User: The target is an HSF-type DNA-binding domain-containing protein from Paramecium.

Target sequence: MENGHSIPVFLTKLYTIVQGNQEQEILRFDESGRILVLADQERLQQYLLPEYFGHKNLPSFLRQLNMYGFKKRHNNGLLEFKHKYFRRDGKIIFESNQEKK

Starting antibody Fv, numbered sequentially along each chain: VH: EVQLVESGGGLVQPGGSLRLSCAASGFSVSEGFMHWVRQSPGKGLEWVARISVEADNTRYADSVKGRFTISADTSKNTAYLQMNSLRAEDTAIYYCSRGKDTDNDTLDYWGQGTLVTVSS VL: DIQMTQSPILLSASVGDRVTITCRASQDIRYMLAWYQQRTNGSPRLLIYSATNLESGVPSRFSGSRSGTDFTLTISSLQPEDIADYYCQQDLKVPYTFGAGTKVEIK

Here is the predicted structure of the unmutated complex.
């Protein structure tokens, strides 16, 4: 249907993780569907980063979240991340590879 | 310039073993994923295995799991596929390939392939 | 496993024709779809990555598009050198499955 824009691979993989049933104990949307909850940093680094991103470097993953405009906070002892357009019920609309957010 | 050169193919009897090599130049096998893909007249293209050296992560197609082992030697910039308990259905041209970058497993460079024939 | 159903199996067209090849994924793969060209006696060559992005060095007559789980490779004006087999592959989830291929020939 559409040509032109591609969704960044990082965000596509991030959606795949949070929409999968098996990984919600590690990385998930909260009940609102608007906040990304990092529930288990150790398992993210040991299992999800290797599987989806080919590395074990948690700081690099967090840097990519920041580069795409996710805002970090602590809530109830967990790291949480919010982005205007990254939501369970929304569409991801990001610019081409030439623009970074 | 990026190049991938496979070697080690040949004729082997069922139950036998072979080790394929993939010599890489123009990039480091320690970054991102390296892959093996095979092609046969009956099955077309079939992804076989991948490795990330940095992540210590390997994955295999179900058809080869337990029989094949993917590995890499970063000092030689070479990936390997150790194939044990070979079967007739493993007969194929074996290609090595690399993922386009660490975020993208699209296969942007392919070697010339090496033929493995498993026949009694 | 994600199945990739590719059609047609064989496509005959004239030089200058617009050619389309389709690939359907059995489940949502977002834009994680690649197209490859393989000429006789050659290795696969990447044409399109992430469903719509043209790989460097690939002629601009090639393009890719997505509608849900349906993906299309288009050659806007078929050339004699485009005689080849064409394959789609999903690269979202291991195992990274391929379509069965489309042979394109000049009639």

All structures and binding effects here are predictions from modeling, not measurements.

What does heavy Thr102Ser/light Thr52Ser do?

Model: Predicted affinity falls. Heavy Thr102, in CDR-H3, grazes target Phe53, while light Thr52, in CDR-L2, brushes target His5 and Ser6. Each substitution removes only a methyl group, yet the mutant cannot be placed reliably. Such faint contacts don't explain the loss, and the start remains the working design.

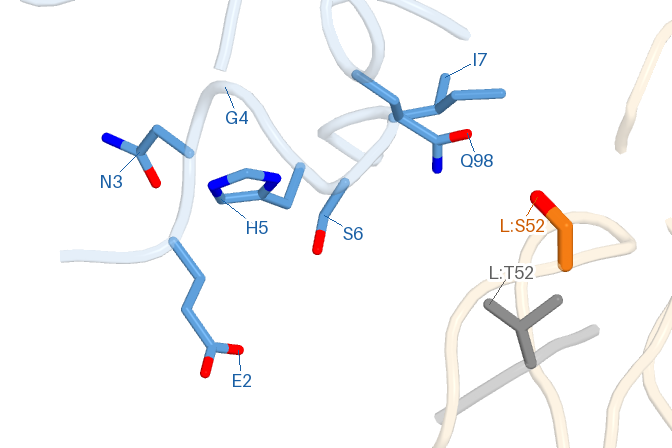
Light Thr52Ser near target His5 and Ser6, with the old side chain gray, the new one orange and target residues blue. Throughout, dashed lines are the polar contacts of just the one model drawn; some don't hold up in repeat predictions, and the text doesn't count them.

User: How about heavy Val53Ile/Asn57Leu with light Thr52Ser?

Model: This mutant ranks worse and is dropped. In CDR-H2, heavy Val53 has no lasting contact, but Asn57 rests against target Pro50. Leucine there gives up a polar amide at the edge of a charged patch. That may matter, though the mutant's pose is uncertain and no substitution is isolated.

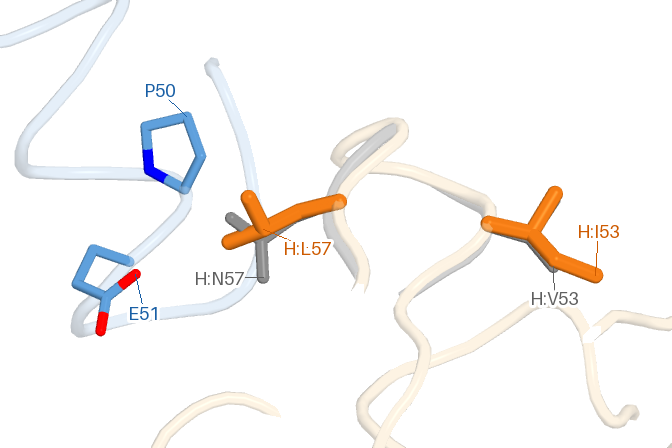
Heavy Asn57Leu and Val53Ile, with target Pro50 and Glu51.

User: And heavy Phe33His/Asn57Glu with light Asn53Phe?

Model: It is expected to be a weaker binder, so the start stays. Heavy Phe33, in CDR-H1, lies against target Gly54, and light Asn53 hydrogen-bonds to target Ser6, which a phenylalanine side chain cannot do. Heavy Glu57 might also be repelled by target Glu51. With no dependable pose, both explanations are conjecture.

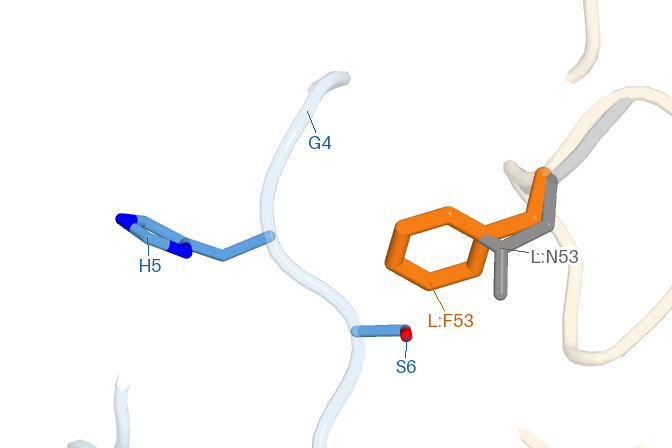
Light Asn53Phe overlaid on the earlier design's pose, beside target Gly4, His5 and Ser6.

User: What happens with light Asn53Gly/Leu92Phe?

Model: The predicted effect is negative, and neither substitution is kept. Glycine removes the amide that bonds to target Ser6. In CDR-L3, Leu92 touches target Thr16, where a rigid aromatic ring may fit less easily. The model doesn't settle on a placement, so either could be responsible.

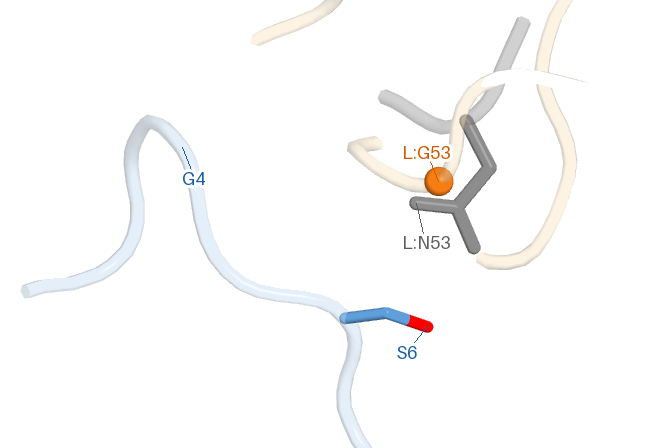
Light Asn53Gly, with target Gly4 and Ser6.

User: What about heavy Thr102Ser/light Arg30Tyr?

Model: Predicted affinity rises, and this becomes the working design. In CDR-L1, Arg30 touched target Thr12 and Tyr15 and hydrogen-bonded to Gln19. Tyrosine instead lies against target Tyr15 and Thr16, plausibly a good use of a flat ring on this helix.

Heavy Ser102 skims target Lys13, Tyr52, Phe53 and Gly54. Heavy Asp103 gains contact with target Phe10, while light Asn53 loses its bond to target Ser6. Thr102Ser also appeared in a weaker mutant, which hints at the tyrosine without isolating it.

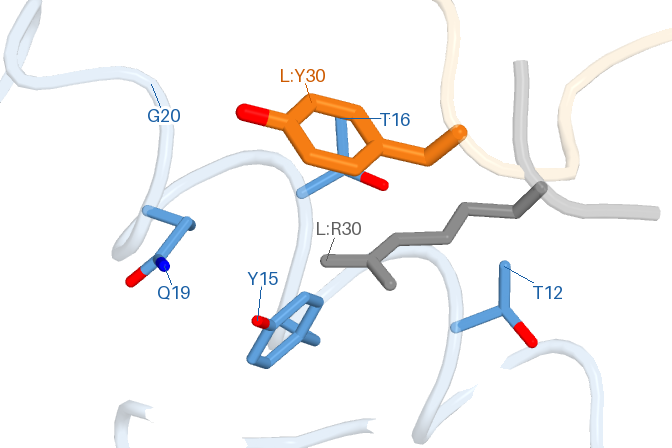
Light Arg30Tyr among target Thr12, Tyr15, Thr16 and Gln19.

User: How does heavy Asp105Ile/light Leu92Met compare?

Model: It ranks better, and both substitutions carry forward. Heavy Asp105 only grazed target Lys13; isoleucine does likewise and also brushes target Tyr52. Light Met92 keeps leucine's contact with target Thr16.

The gain may come from neighbors settling. Heavy Asn104 now bonds to the backbone of target Phe53, light Asn53 bonds to that of target Ile7, and light Met32 reaches target Thr16. In exchange, heavy Asn57 loses a hydrogen bond to target Glu51, and heavy Asp103 lets go of target Phe10 and Gln64.

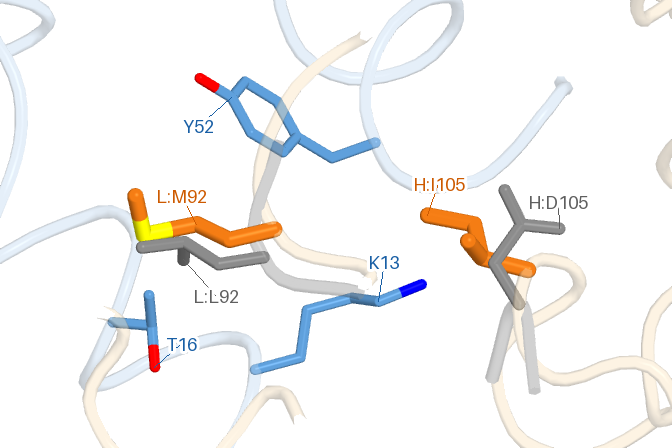
Light Leu92Met and heavy Asp105Ile, with target Lys13, Thr16 and Tyr52.

User: What does heavy Arg59Trp/light Asn53Ile do?

Model: Predicted affinity falls sharply, so the working design stands. Heavy Arg59 forms a salt bridge with target Glu51, and light Asn53 makes polar contacts along target Ser6 and Ile7. Tryptophan has no charge, and isoleucine's side chain cannot hydrogen-bond. Losing those pairings is a likely cause, although the mutant has no trustworthy pose.

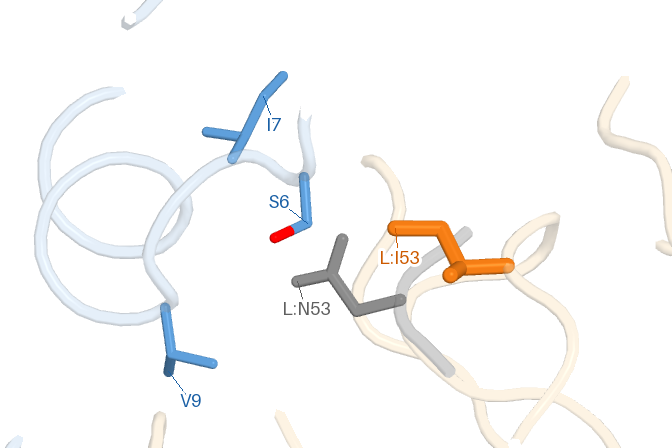
Light Asn53Ile beside target Ser6, Ile7 and Val9.

User: And heavy Gly32Ser/Phe33Asn/Asp103Ile?

Model: This mutant ranks far worse and is set aside. Heavy Gly32 brushed target Gly54 and Phe33 rested on it, but neither replacement holds a contact. Heavy Ile103 keeps the backbone bond to target Lys13 and trades target Val9 for Phe10, Lys13 and Phe53.

Heavy Asn104 picks up target Val9 but loses its bond to target Phe53, while light Met32 and Tyr49 lose target Thr16 and Val9, respectively. The new hydrophobic contacts apparently cannot offset these losses.

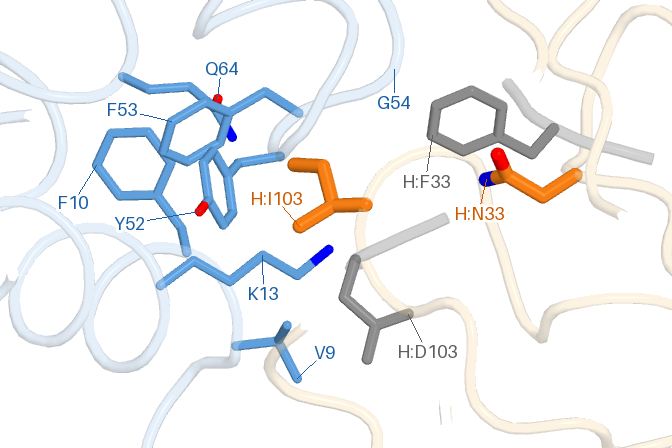
Heavy Asp103Ile and Phe33Asn, with target Phe10, Lys13, Phe53 and Gly54.

User: What about heavy Ser52Thr/light Thr52Asp?

Model: The predicted effect is strongly negative, and both are discarded. Heavy Ser52 sits against target Gly54 and hydrogen-bonds to its backbone. Threonine retains the hydroxyl, but its methyl may crowd that close approach. Light Thr52 grazes target Glu2, which could repel an aspartate. No reliable pose is available to distinguish these ideas.

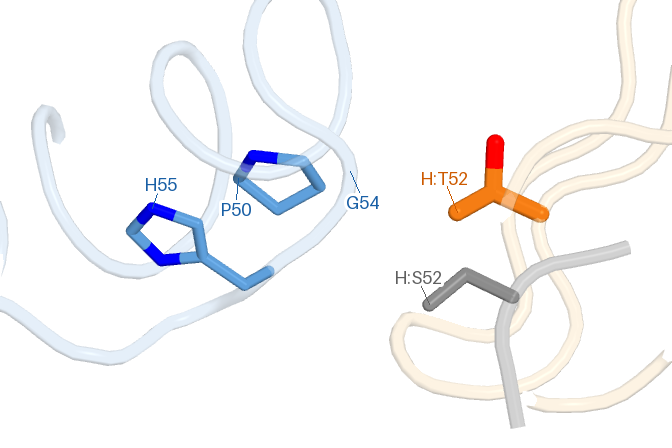
Heavy Ser52Thr near target Pro50, Gly54 and His55.

User: How does heavy Ser52Tyr/Glu54Gly/Ile105Val fare?

Model: It is expected to be a much weaker binder and is not kept. Tyrosine puts a large ring where heavy Ser52 meets the backbone of target Gly54, and glycine removes the side chain touching target His55. Heavy Ile105 was only in glancing contact. The CDR-H2 substitutions seem the likelier culprits, but the mutant's placement is unresolved.

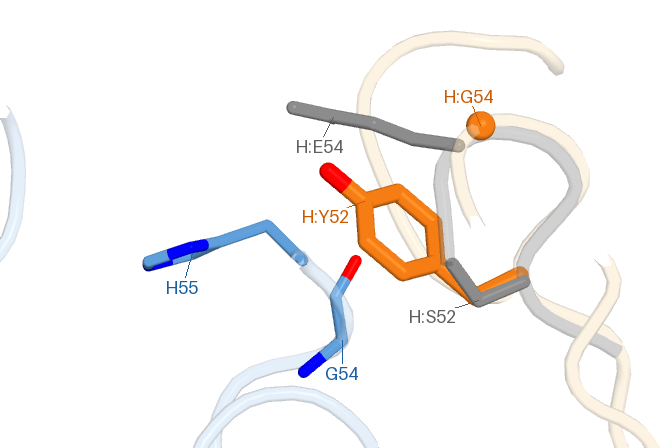
Heavy Ser52Tyr and Glu54Gly overlaid on the earlier design's pose, with target Gly54 and His55.

User: And heavy Ala55Asn/Asn104Ile with light Tyr30Phe?

Model: Predicted affinity is much lower, leaving the working design unchanged. Heavy Ala55 nestles against target Pro50, Gly54 and His55, where asparagine may be too large. Isoleucine removes the amide of heavy Asn104, which bonds to target Phe53's backbone. Light Tyr30, spanning target Tyr15, Thr16, Gln19 and Gly20, loses its hydroxyl. Any could matter, and the modeled complex is too uncertain to say which.

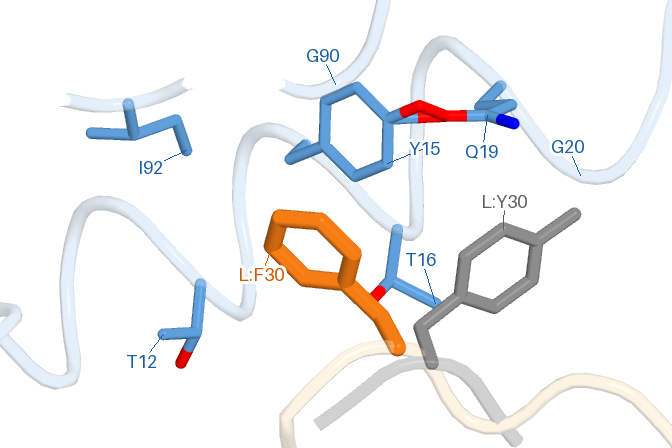
Light Tyr30Phe with target Tyr15, Thr16, Gln19 and Gly20.

User: What happens with heavy Ser52Asn/Ala55Trp?

Model: It ranks far worse and is dropped. Both substitutions enlarge small residues that lie against target Gly54. Because glycine has no side chain, the binder can approach its backbone closely, probably leaving little spare room. Crowding would fit every replacement so far at these heavy positions, though no credible pose shows it here.

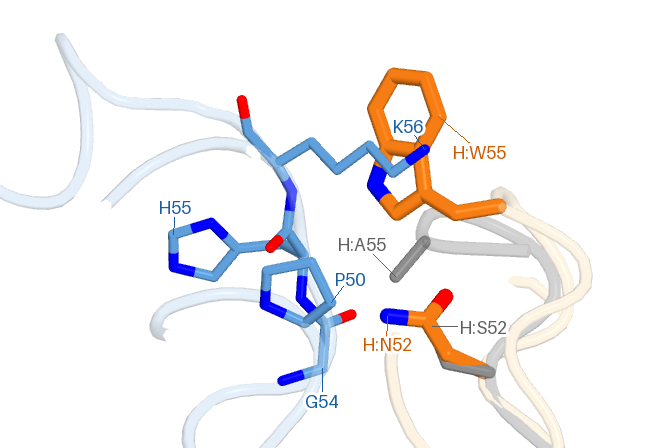
Heavy Ala55Trp and Ser52Asn overlaid on the earlier design's pose, with target Pro50, Gly54, His55 and Lys56.

User: What about heavy Gly99Leu with light Thr52Ser/Met92Val?

Model: Predicted affinity is higher, making this the working design. Heavy position 99 has no persistent target contact before or after, light Ser52 gives up a faint touch on target Glu2, and light Val92 still meets target Thr16.

The pose shifts, however. Heavy Phe33 gains target Tyr52 and Phe53, and heavy Asp101 makes a backbone bond to target Lys13. Heavy Asp103 loses its own bond to that lysine, and Asn104 its bond to target Phe53. Leucine may reshape CDR-H3 from its base, but no substitution can be credited alone. Light Thr52Ser, present in earlier weaker mutants, is evidently tolerated here.

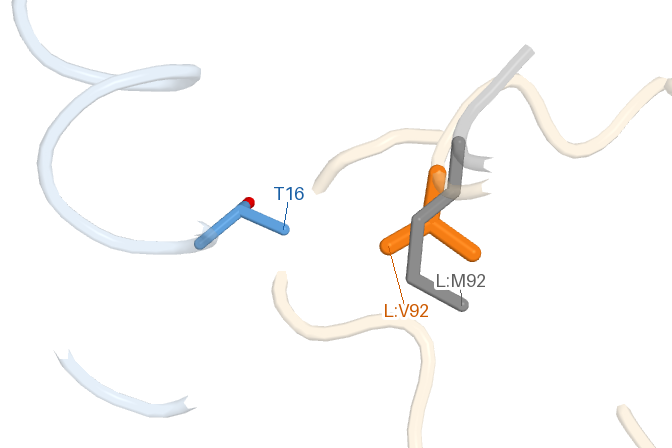
Light Met92Val beside target Thr16.

User: How does heavy Phe33Leu/Ser102Asp compare?

Model: Predicted affinity falls steeply, so neither is adopted. Heavy Phe33 covered target Tyr52, Phe53 and Gly54, whereas leucine reaches only Gly54. Heavy Ser102 grazed target Val9, and aspartate adds just faint contacts with target Lys13 and Gln64. Heavy Ala55 also slips off target Gly54, and light Tyr30 loses a bond to target Gln19's backbone. The missing aromatic packing is a plausible cause.

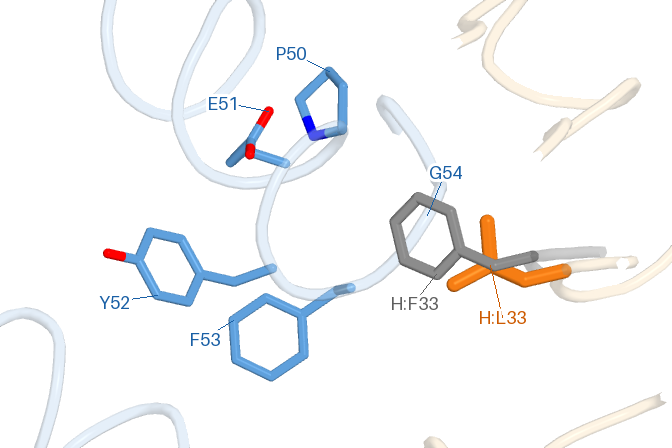
Heavy Phe33Leu with target Tyr52, Phe53 and Gly54.

User: And heavy Ala55Glu/Asp103Gly?

Model: The predicted effect is heavily negative, and the working design stays. Heavy Asp103 lay against target Pro8 and Val9, hydrogen-bonding to Tyr68 and the backbone of Val9 and Phe10. Glycine leaves only glancing contacts. Heavy Glu55 keeps target His55 and bonds to Lys56's backbone, but abandons Pro50 and Gly54.

Heavy Ser102 moves against target Val9 and Lys13, while heavy Glu54, heavy Asp101 and light Tyr30 all lose interactions. Both substitutions probably loosen the fit.

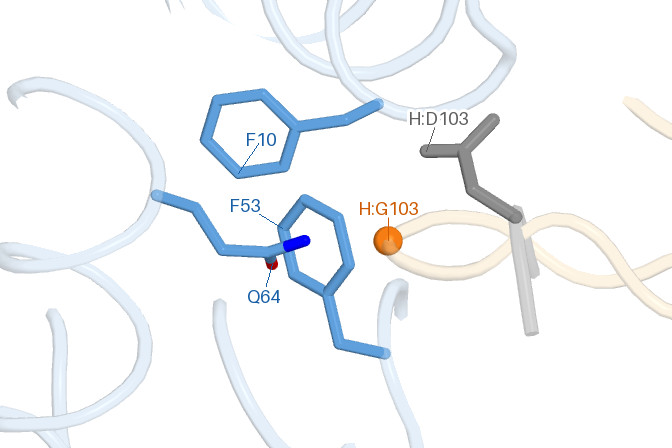
Heavy Asp103Gly with the old binder overlaid on the new pose, near target Phe10, Phe53 and Gln64.

User: What does heavy Phe33Trp/Asn57Ile/Asp101Trp do?

Model: This is expected to be a far weaker binder and is not retained. Despite its size, heavy Trp33 touches only target Gly54, losing Tyr52 and Phe53. Heavy Ile57 merely skims target Pro50 and Glu51. Heavy Trp101 lies against target Lys13 and Phe53 but lacks the earlier backbone bond.

Heavy Ser52 also loses packing with target Gly54, and heavy Asp103 loses target Pro8 and its bond to Val9. The bulky rings may push their neighbors out of position.

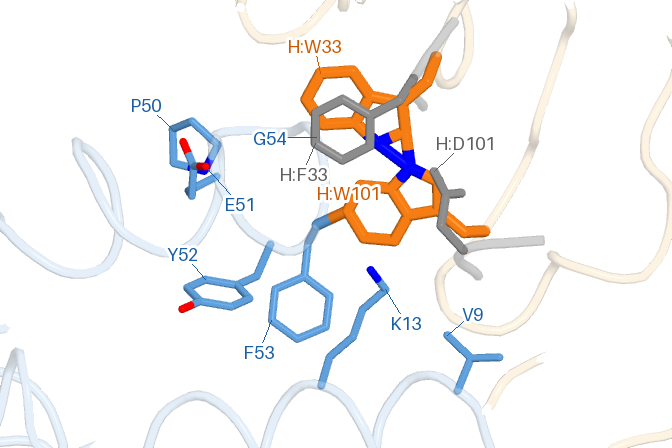
Heavy Phe33Trp and Asp101Trp, with target Lys13, Tyr52, Phe53 and Gly54.

User: Which design is best overall, and what does this target want?

Model: The best carries heavy Gly99Leu/Thr102Ser/Asp105Ile and light Arg30Tyr/Thr52Ser/Leu92Val. Its predicted affinity is far higher than the start's, and its interface is modeled with confidence.

Final sequence: VH: EVQLVESGGGLVQPGGSLRLSCAASGFSVSEGFMHWVRQSPGKGLEWVARISVEADNTRYADSVKGRFTISADTSKNTAYLQMNSLRAEDTAIYYCSRLKDSDNITLDYWGQGTLVTVSS VL: DIQMTQSPILLSASVGDRVTITCRASQDIYYMLAWYQQRTNGSPRLLIYSASNLESGVPSRFSGSRSGTDFTLTISSLQPEDIADYYCQQDVKVPYTFGAGTKVEIK

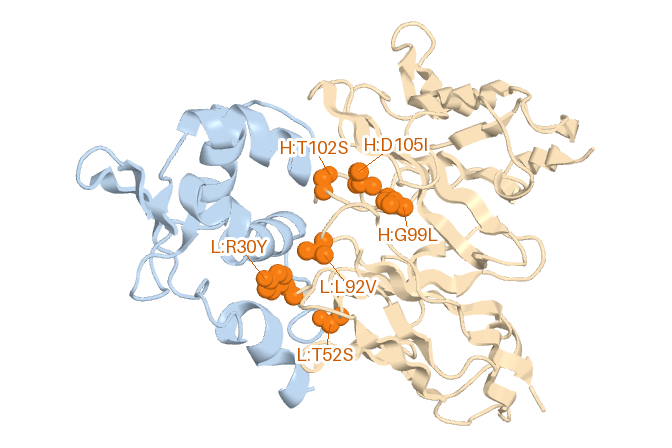
The final complex, with the target pale blue, the binder pale orange and side chains that differ from the start as orange spheres.

Around target Pro50 to His55, the predictions favor a close fit: phenylalanine at heavy 33, small Ser52 and Ala55 against target Gly54, and Glu54 and Asn57 alongside. Positive heavy Arg50 and Arg59 pair with target Glu51.

Along target Ser6 to Phe10, they favor polar side chains that can bond to backbone, namely heavy Asp103 and light Asn53. Heavy Asp101 adds a backbone bond to target Lys13.

On the helix running toward target Gln19, they favor aromatic and hydrophobic packing: light Tyr30 and Tyr31 at target Tyr15, light Met32 across target Thr12, Lys13 and Thr16, and a nonaromatic hydrophobic residue at light 92.

Since substitutions always came in groups, the cautions are inferences. The predictions argue against enlarging heavy 52 or 55, replacing heavy Phe33, removing the charge at heavy 59, or stripping the polar groups from heavy 103 and light 53.